Mutating a nanobody against a Thermodesulfobium FlgN family protein

A surface crowded with charges poses a chemical problem: a binder that covers those charges must repay them for the water they lose. The site on this FlgN family protein from Thermodesulfobium was mostly helical, with a short acidic loop, and it mixed aspartates and lysines with hydrophobic side chains. All structures and outcomes here came from prediction, and no binding was measured.

Target sequence: MKLLDDAVDILEQEKDILIADDVKGLVEITQKKEKVFKLLENALKNRRFLPSEKKEVLSRLEEIKKLNERNMHLLSVAKALNEYTLKICGIPMLEGKPIQNFSFEAKI

Starting nanobody: DVQLQASGGGSVQAGGSLRLSCVASQNIRRFITLGWYRQVPGSQRERVALILSTGILYAGSVEGRFTISRDNAKNSIYLQMNNLKPEDSAVYYCRAGDITSYWGQGTQVTVSS

In silico complex, binder last:
Amino acid sequence: MKLLDDAVDILEQEKDILIADDVKGLVEITQKKEKVFKLLENALKNRRFLPSEKKEVLSRLEEIKKLNERNMHLLSVAKALNEYTLKICGIPMLEGKPIQNFSFEAKI
Amino acid sequence: DVQLQASGGGSVQAGGSLRLSCVASQNIRRFITLGWYRQVPGSQRERVALILSTGILYAGSVEGRFTISRDNAKNSIYLQMNNLKPEDSAVYYCRAGDITSYWGQGTQVTVSS
Repeated sequence: MKLLDDAVDILEQEKDILIADDVKGLVEITQKKEKVFKLLENALKNRRFLPSEKKEVLSRLEEIKKLNERNMHLLSVAKALNEYTLKICGIPMLEGKPIQNFSFEAKI
Repeated sequence: DVQLQASGGGSVQAGGSLRLSCVASQNIRRFITLGWYRQVPGSQRERVALILSTGILYAGSVEGRFTISRDNAKNSIYLQMNNLKPEDSAVYYCRAGDITSYWGQGTQVTVSS
């Protein structure tokens, strides 16, 4: 099922975007991810599966769930690091001039 | 139905250089991710270099030696590989991703000690 492949692929692209701290890319990928997951949800509601197909589809959905949980974790780490840096520097966000002496970078 | 054609592989001695090219059949500005992956037999494809919307991501093993670039007018992405090592030997695949990803057929790089 092509939509299952597209969901895995878009989650892998999202991972790379999160690791690189690419905020513009995150906005773009989120819009496409929403479309893919909506299409996938509709396809699963409207389709009957043979027992052999059902086993494979459920396995693929579990993979997708795990990939999405990984990406949510990456996002939460990036948010926590950013908030921690602002606390240490003591600069209120309302001033609009936070210190930008760090970058999140992960190499895999 | 995007087609990617990778080229520029070959055999070189350690310390040498190669430049890989990948030509797309469509405007590469449409893609969120553009990049190069490599694979040795028996292993999974590994990320080498990616161009993202506002950044570039390199594998740690190639940082400082490889440079990824793009030419939108030619619908092409490139990988300049300098100071090549035997462990860089692999089939190199280009990738262009949006909702789905498209892959080139691969180009072999062989680095002799």

Residues are numbered sequentially along each chain, without an antibody numbering scheme. Each round mutated the best design so far, called the reference, and was compared with it.

Round 1 assessed Leu50Ile with Ser53Val, and the variant was predicted to bind far less strongly than the reference. Both positions lay in CDR2, where Leu50 had rested against the target's Asp16. Ser53 had touched the target's Lys24 and hydrogen-bonded to Glu28 and, through a backbone bond, Asp22. The variant could not be placed reliably, and neither mutation could be singled out.

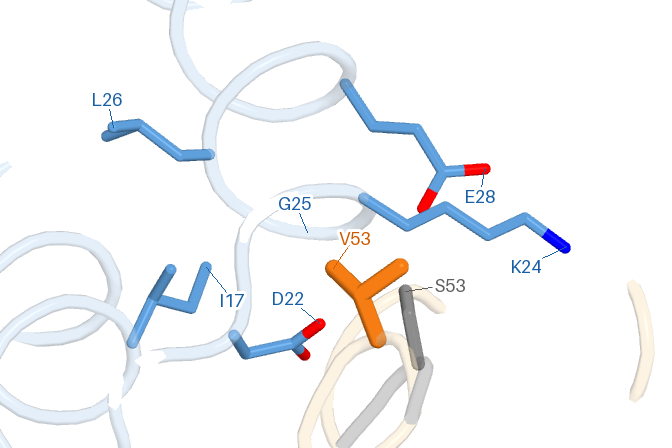
Ser53Val overlaid on the reference pose near target Asp22, Lys24 and Glu28, with the old side chain gray, the new one orange and target residues blue. Throughout, dashed lines are the polar contacts of just the one model drawn; the description keeps to bonds found in a majority of the models.

In round 2, Ser53Gln with Arg95Thr was computed to be a much weaker binder than the reference. Its placement was uncertain. Arg95, in CDR3, had formed salt bridges with the target's Asp9 and Asp16, which neutral threonine could not replace, although the glutamine may also have contributed.

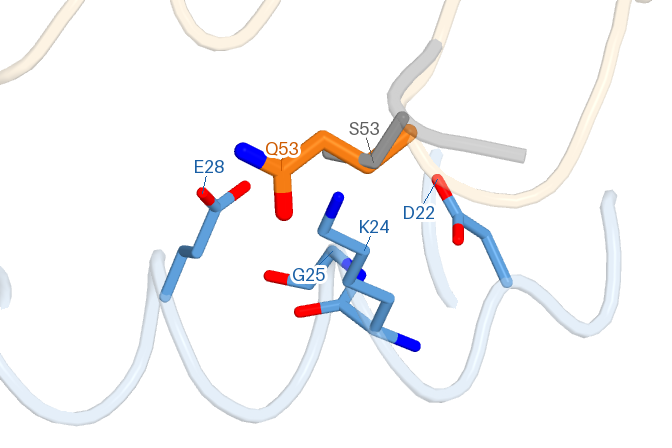
Ser53Gln overlaid on the reference pose, with target Asp22, Lys24 and Glu28.

Given Ser53Gly in round 3, predicted binding dropped sharply. No dependable complex emerged. Glycine has no side chain to offer the target's Glu28, and it may also have loosened the loop.

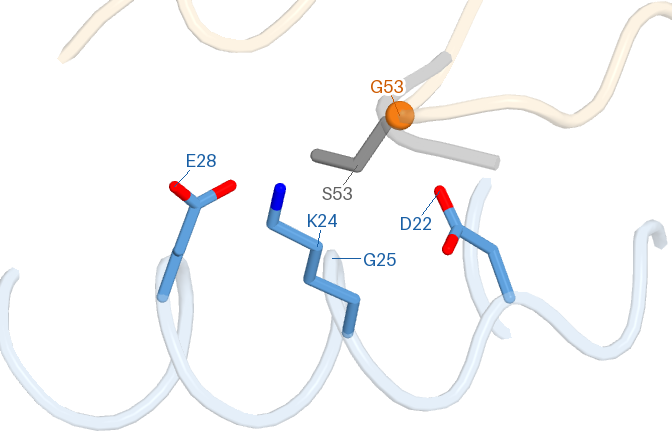
Ser53Gly overlaid on the reference pose, with target Asp22, Gly25 and Glu28.

Round 4 tested Thr54Lys, which was expected to bind far less strongly than the reference. Thr54, in CDR2, had touched the target's Lys24 and made both backbone and side-chain hydrogen bonds to Asp22. The new arrangement was unresolved, but a long lysine probably could not reproduce that short hydroxyl bond, despite its complementary charge.

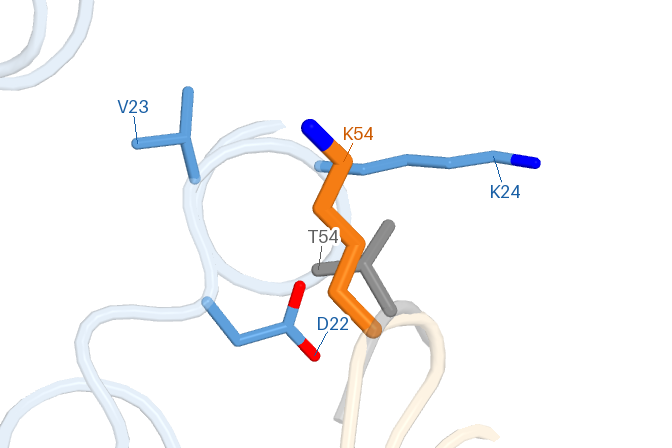
Thr54Lys beside target Asp22, Val23 and Lys24.

Versus the reference, Gly97Gln in round 5 was predicted to be the weaker binder. Gly97, in CDR3, had only grazed the target's Gln13, and the variant had no trustworthy placement. So faint a contact explained little; perhaps the loop needed glycine's small size or flexibility.

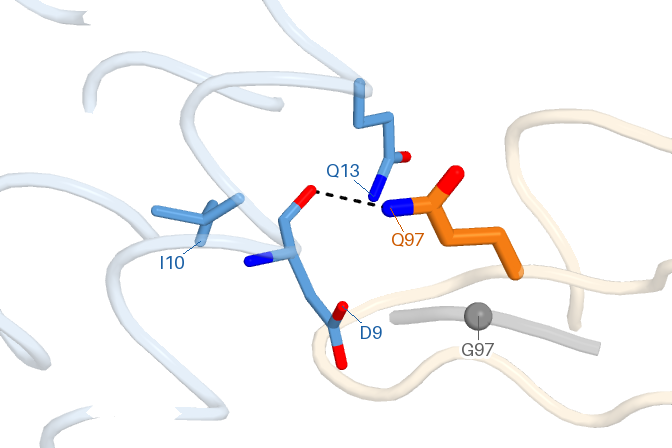
Gly97Gln beside target Asp9, Ile10 and Gln13.

With Ile32Asp and Thr100Gly in round 6, modelled binding fell steeply. Ile32, in CDR1, had nestled against the target's Glu28, Ile29 and Lys32, while Thr100, in CDR3, had hydrogen-bonded to Asp6. The complex became uncertain. An acid in place of a hydrophobic group beside the target's Glu28 was a plausible cause, though it was not tested alone.

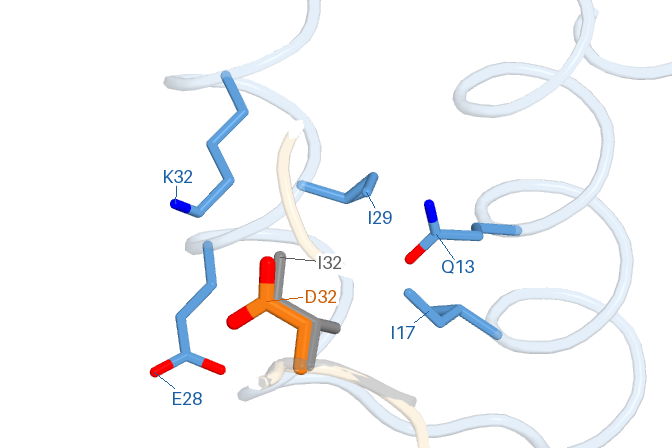
Ile32Asp overlaid on the reference pose, with target Glu28, Ile29 and Lys32.

Round 7 paired Gly97Phe with Thr100Asn, and the variant was computed to bind far less strongly than the reference. It found no convincing position. The ring might have crowded the target's Gln13, or asparagine might have missed threonine's bond to Asp6.

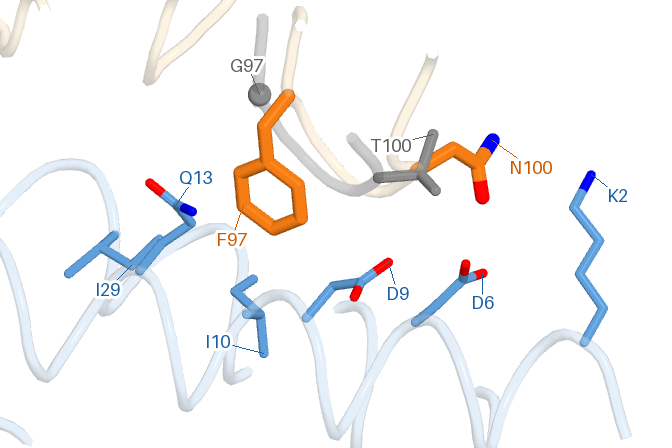
Gly97Phe and Thr100Asn near target Asp6, Asp9 and Gln13.

Against the reference, Thr33His in round 8 was predicted to be a much weaker binder. Thr33, in CDR1, had fitted against the target's Gln13 and hydrogen-bonded to it. Histidine can make such bonds too, but its ring may have been too bulky, and no reliable complex was obtained.

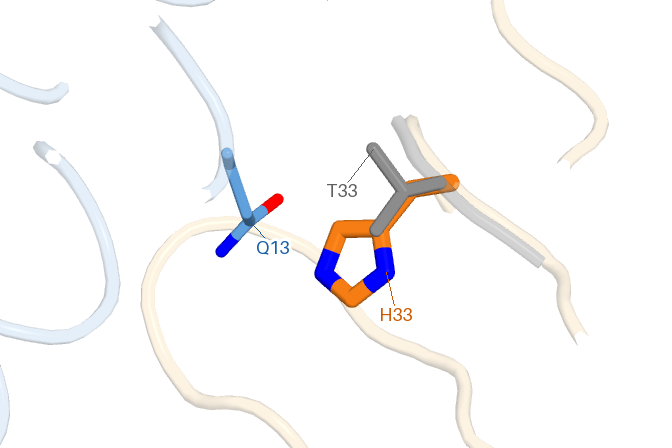
Thr33His overlaid on the reference pose, with target Gln13.

Given Ser53Val alone in round 9, expected binding dropped sharply. Placement was again uncertain, and valine cannot replace serine's hydrogen bond to the target's Glu28. This mutation was therefore enough to account for round 1, leaving the effect of Leu50Ile unknown.

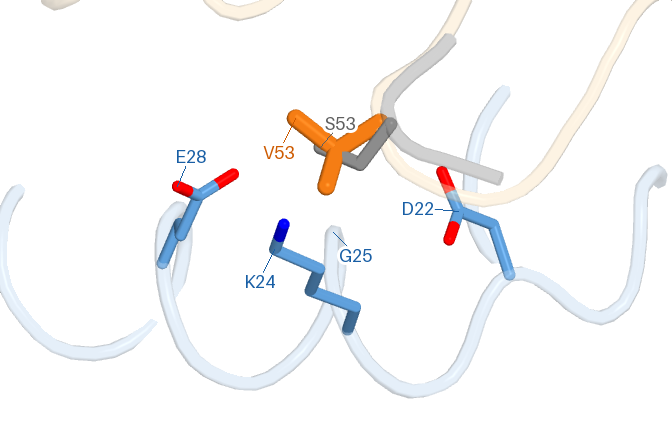
Ser53Val overlaid on the reference pose, with target Asp22, Lys24 and Glu28.

Round 10 assessed Arg95Gly with Asp98Leu, and the variant was predicted to bind far less strongly than the reference. Asp98, in CDR3, had made a backbone hydrogen bond to the target's Gln13, which leucine could in principle keep. Losing the arginine's salt bridges seemed the likelier cause, but the complex was unresolved and the effects could not be separated.

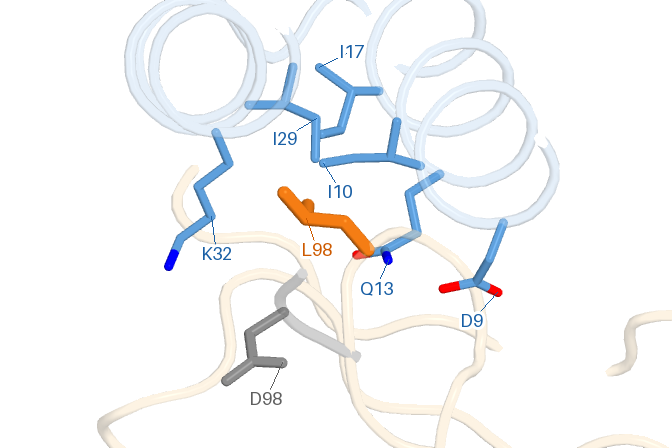
Asp98Leu overlaid on the reference pose, with target Gln13, Ile29 and Lys32.

Versus the reference, Ser53Arg in round 11 was computed to be a much stronger binder. Arginine kept the backbone bond to the target's Asp22, lay along Lys24 and Gly25, and replaced the hydrogen bond to Glu28 with a salt bridge. The nanobody's Leu57 also gained contact with the target's Asp16. Reach combined with positive charge probably supplied what glycine, valine and glutamine could not. This variant became the reference.

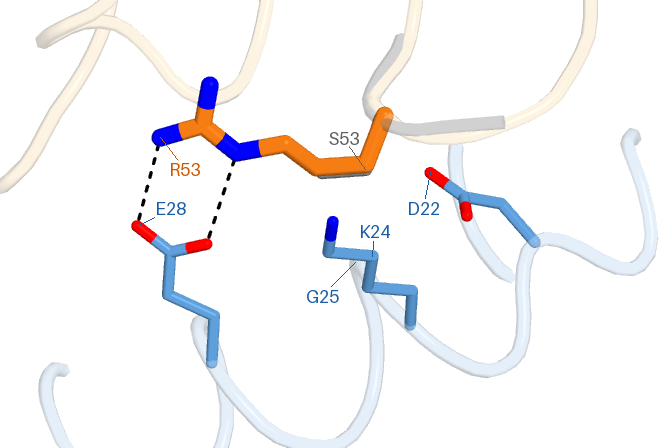
Ser53Arg beside target Asp22, Lys24, Gly25 and Glu28.

With Asp98Glu in round 12, predicted binding dropped. Glutamate kept the backbone bond to the target's Gln13, added packing against Gln13, Ile29 and Lys32, and formed a salt bridge with Lys32. The nanobody's Arg53 and Ile99 also gained contacts. These gains did not explain the decline, and the reference stood.

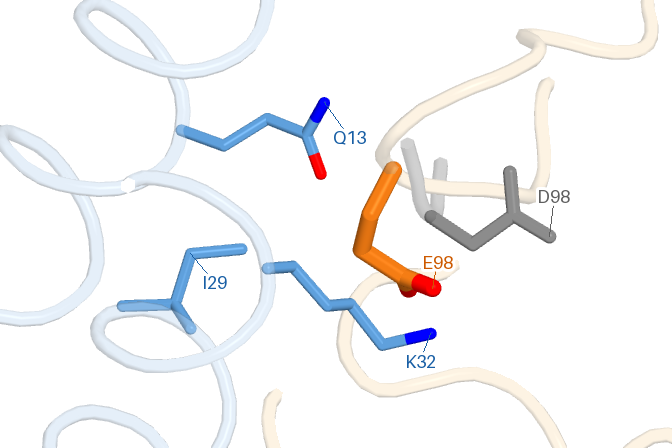
Asp98Glu beside target Gln13, Ile29 and Lys32.

Round 13 combined Thr54Gly and Gly97Tyr, and the variant was expected to bind far less strongly than the reference. Gly54 kept only the backbone bond to the target's Asp22, Tyr97 pressed against Gln13, and the nanobody shifted. Its Thr33 lost packing with that glutamine, its Asp98 lost the backbone bond to it, and its Thr100 lost the bond to the target's Asp6. The tyrosine may have displaced its neighbours, though the missing hydroxyl could also have mattered.

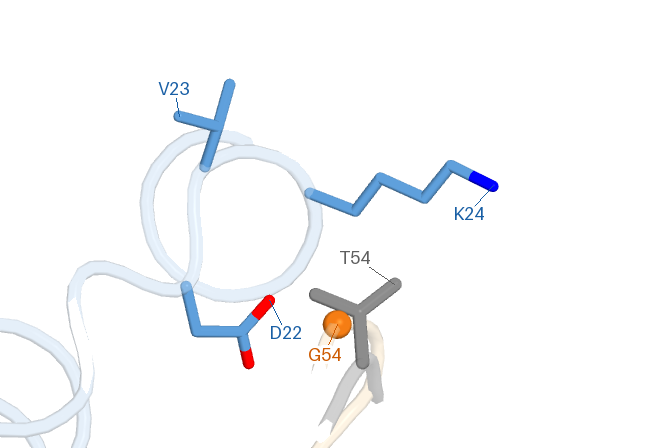
Thr54Gly beside target Asp22, Val23 and Lys24.

Against the reference, Thr54Ser with Thr100Gly in round 14 was predicted to be the stronger binder. Serine preserved threonine's hydrogen bonding to the target's Asp22, while Gly100 gave up the bond to Asp6 and merely brushed the surface. The nanobody's Asp98 and Ile99 gained contact with the target's Lys32 and Val36, respectively, perhaps because CDR3 could settle differently. Neither mutation could take sole credit, and both were carried forward.

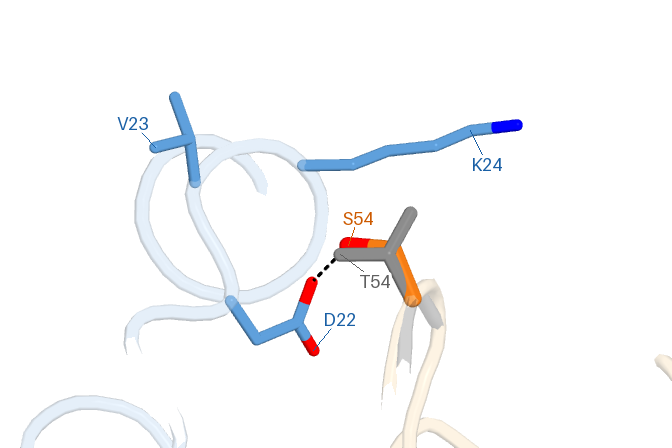
Thr54Ser beside target Asp22, Val23 and Lys24.

Given Arg95Thr and Gly97Thr in round 15, computed binding fell steeply. No credible placement was found. The pair removed the arginine's remaining salt bridge, to the target's Asp9, and added bulk beside Gln13; either could have been responsible.

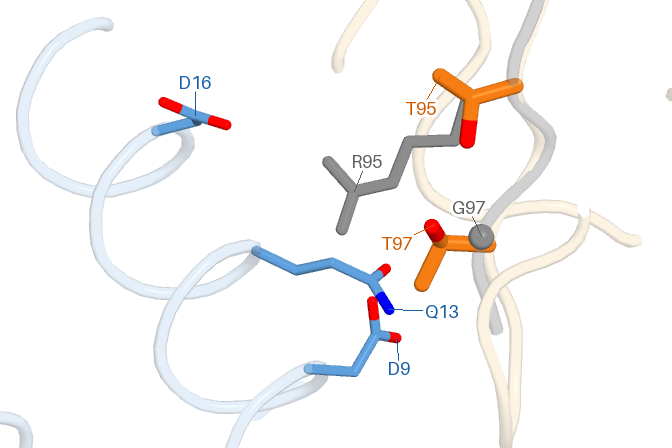
Arg95Thr and Gly97Thr overlaid on the reference pose, with target Asp9, Gln13 and Asp16.

Round 16 tested Gly55Lys, which was predicted to bind more strongly than the reference. This CDR2 glycine had made no consistent contact, whereas lysine lay against the target's Ala20, Asp21 and Asp22. No salt bridge appeared, so added packing and a general attraction to the acidic loop were the likely benefits. Lys55 joined the reference.

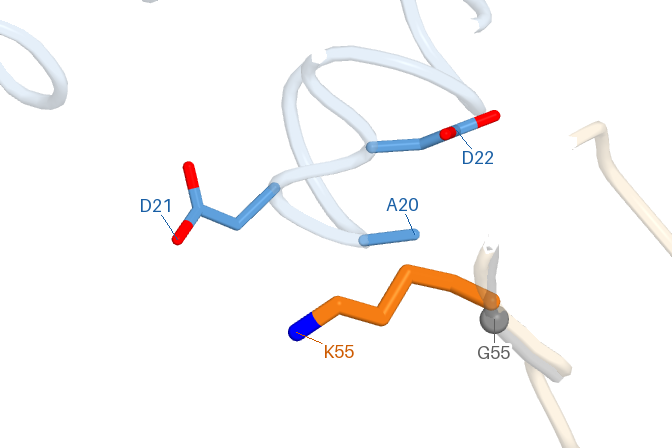
Gly55Lys beside target Ala20, Asp21 and Asp22.

Versus the reference, Leu52Arg in round 17 was modelled as a much weaker binder. Leu52, in CDR2, had sat against the target's Ile17 and Asp22. The variant's position was uncertain, but a large charged group probably suited the isoleucine poorly, even with an acid nearby.

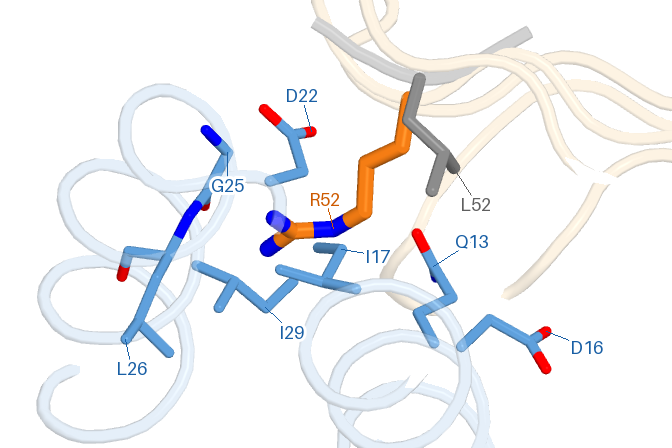
Leu52Arg overlaid on the reference pose, with target Ile17, Asp22 and Ile29.

With Leu50Phe and Lys55Arg in round 18, predicted binding dropped sharply. The model gave no dependable complex. Phenylalanine might have crowded the target's Asp16, or arginine's broad tip might have fitted the acidic loop less well than lysine's.

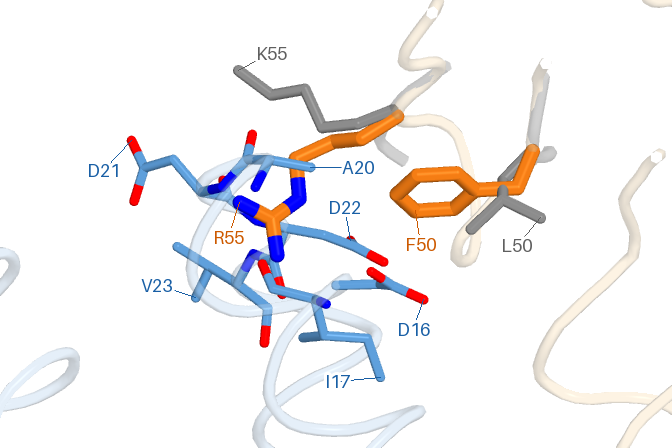
Lys55Arg and Leu50Phe overlaid on the reference pose, with target Asp16, Ala20, Asp21 and Asp22.

The best design came from round 16 and carried Ser53Arg, Thr54Ser, Gly55Lys and Thr100Gly. It had a confidently modelled interface and was predicted to bind far more strongly than the starting nanobody.

Final nanobody: DVQLQASGGGSVQAGGSLRLSCVASQNIRRFITLGWYRQVPGSQRERVALILRSKILYAGSVEGRFTISRDNAKNSIYLQMNNLKPEDSAVYYCRAGDIGSYWGQGTQVTVSS

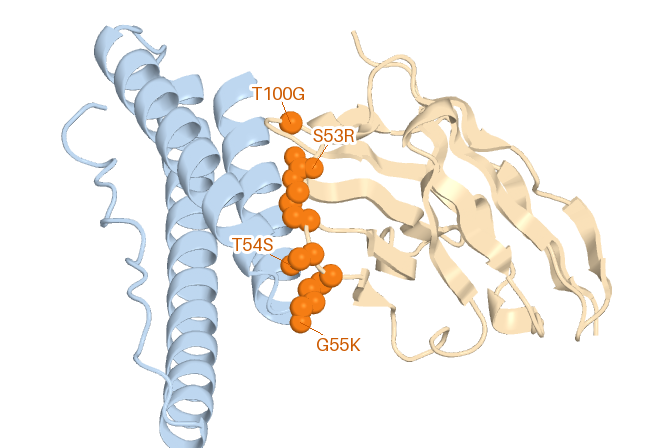
The whole final complex, with the target pale blue, the nanobody pale orange and the mutated side chains as orange spheres.

The predictions favored precisely placed positive charge. In CDR2, that meant Arg53 reaching the target's Glu28 and Lys55 lying along the acidic loop, with a small hydroxyl side chain between them for Asp22. Elsewhere, the nanobody's Arg95 and Ser101 engaged the target's Asp9, its framework Arg47 paired with Asp16, and its Asp98 paired with Lys32. Its Ile32, Leu50, Leu52, Leu57 and Ile99 supplied aliphatic packing, while compact Thr33 and Gly97 suited the space around the target's Gln13.

The predictions argued against lysine at nanobody position 54, arginine at 52, glycine or valine at 53, histidine at 33 and a longer acid at 98. Every variant that replaced Arg95 or enlarged Gly97 also fared worse, although most carried another mutation. On this acidic surface, extra charge or contact appeared to help only where the existing hydrogen bonds and packing could accommodate it.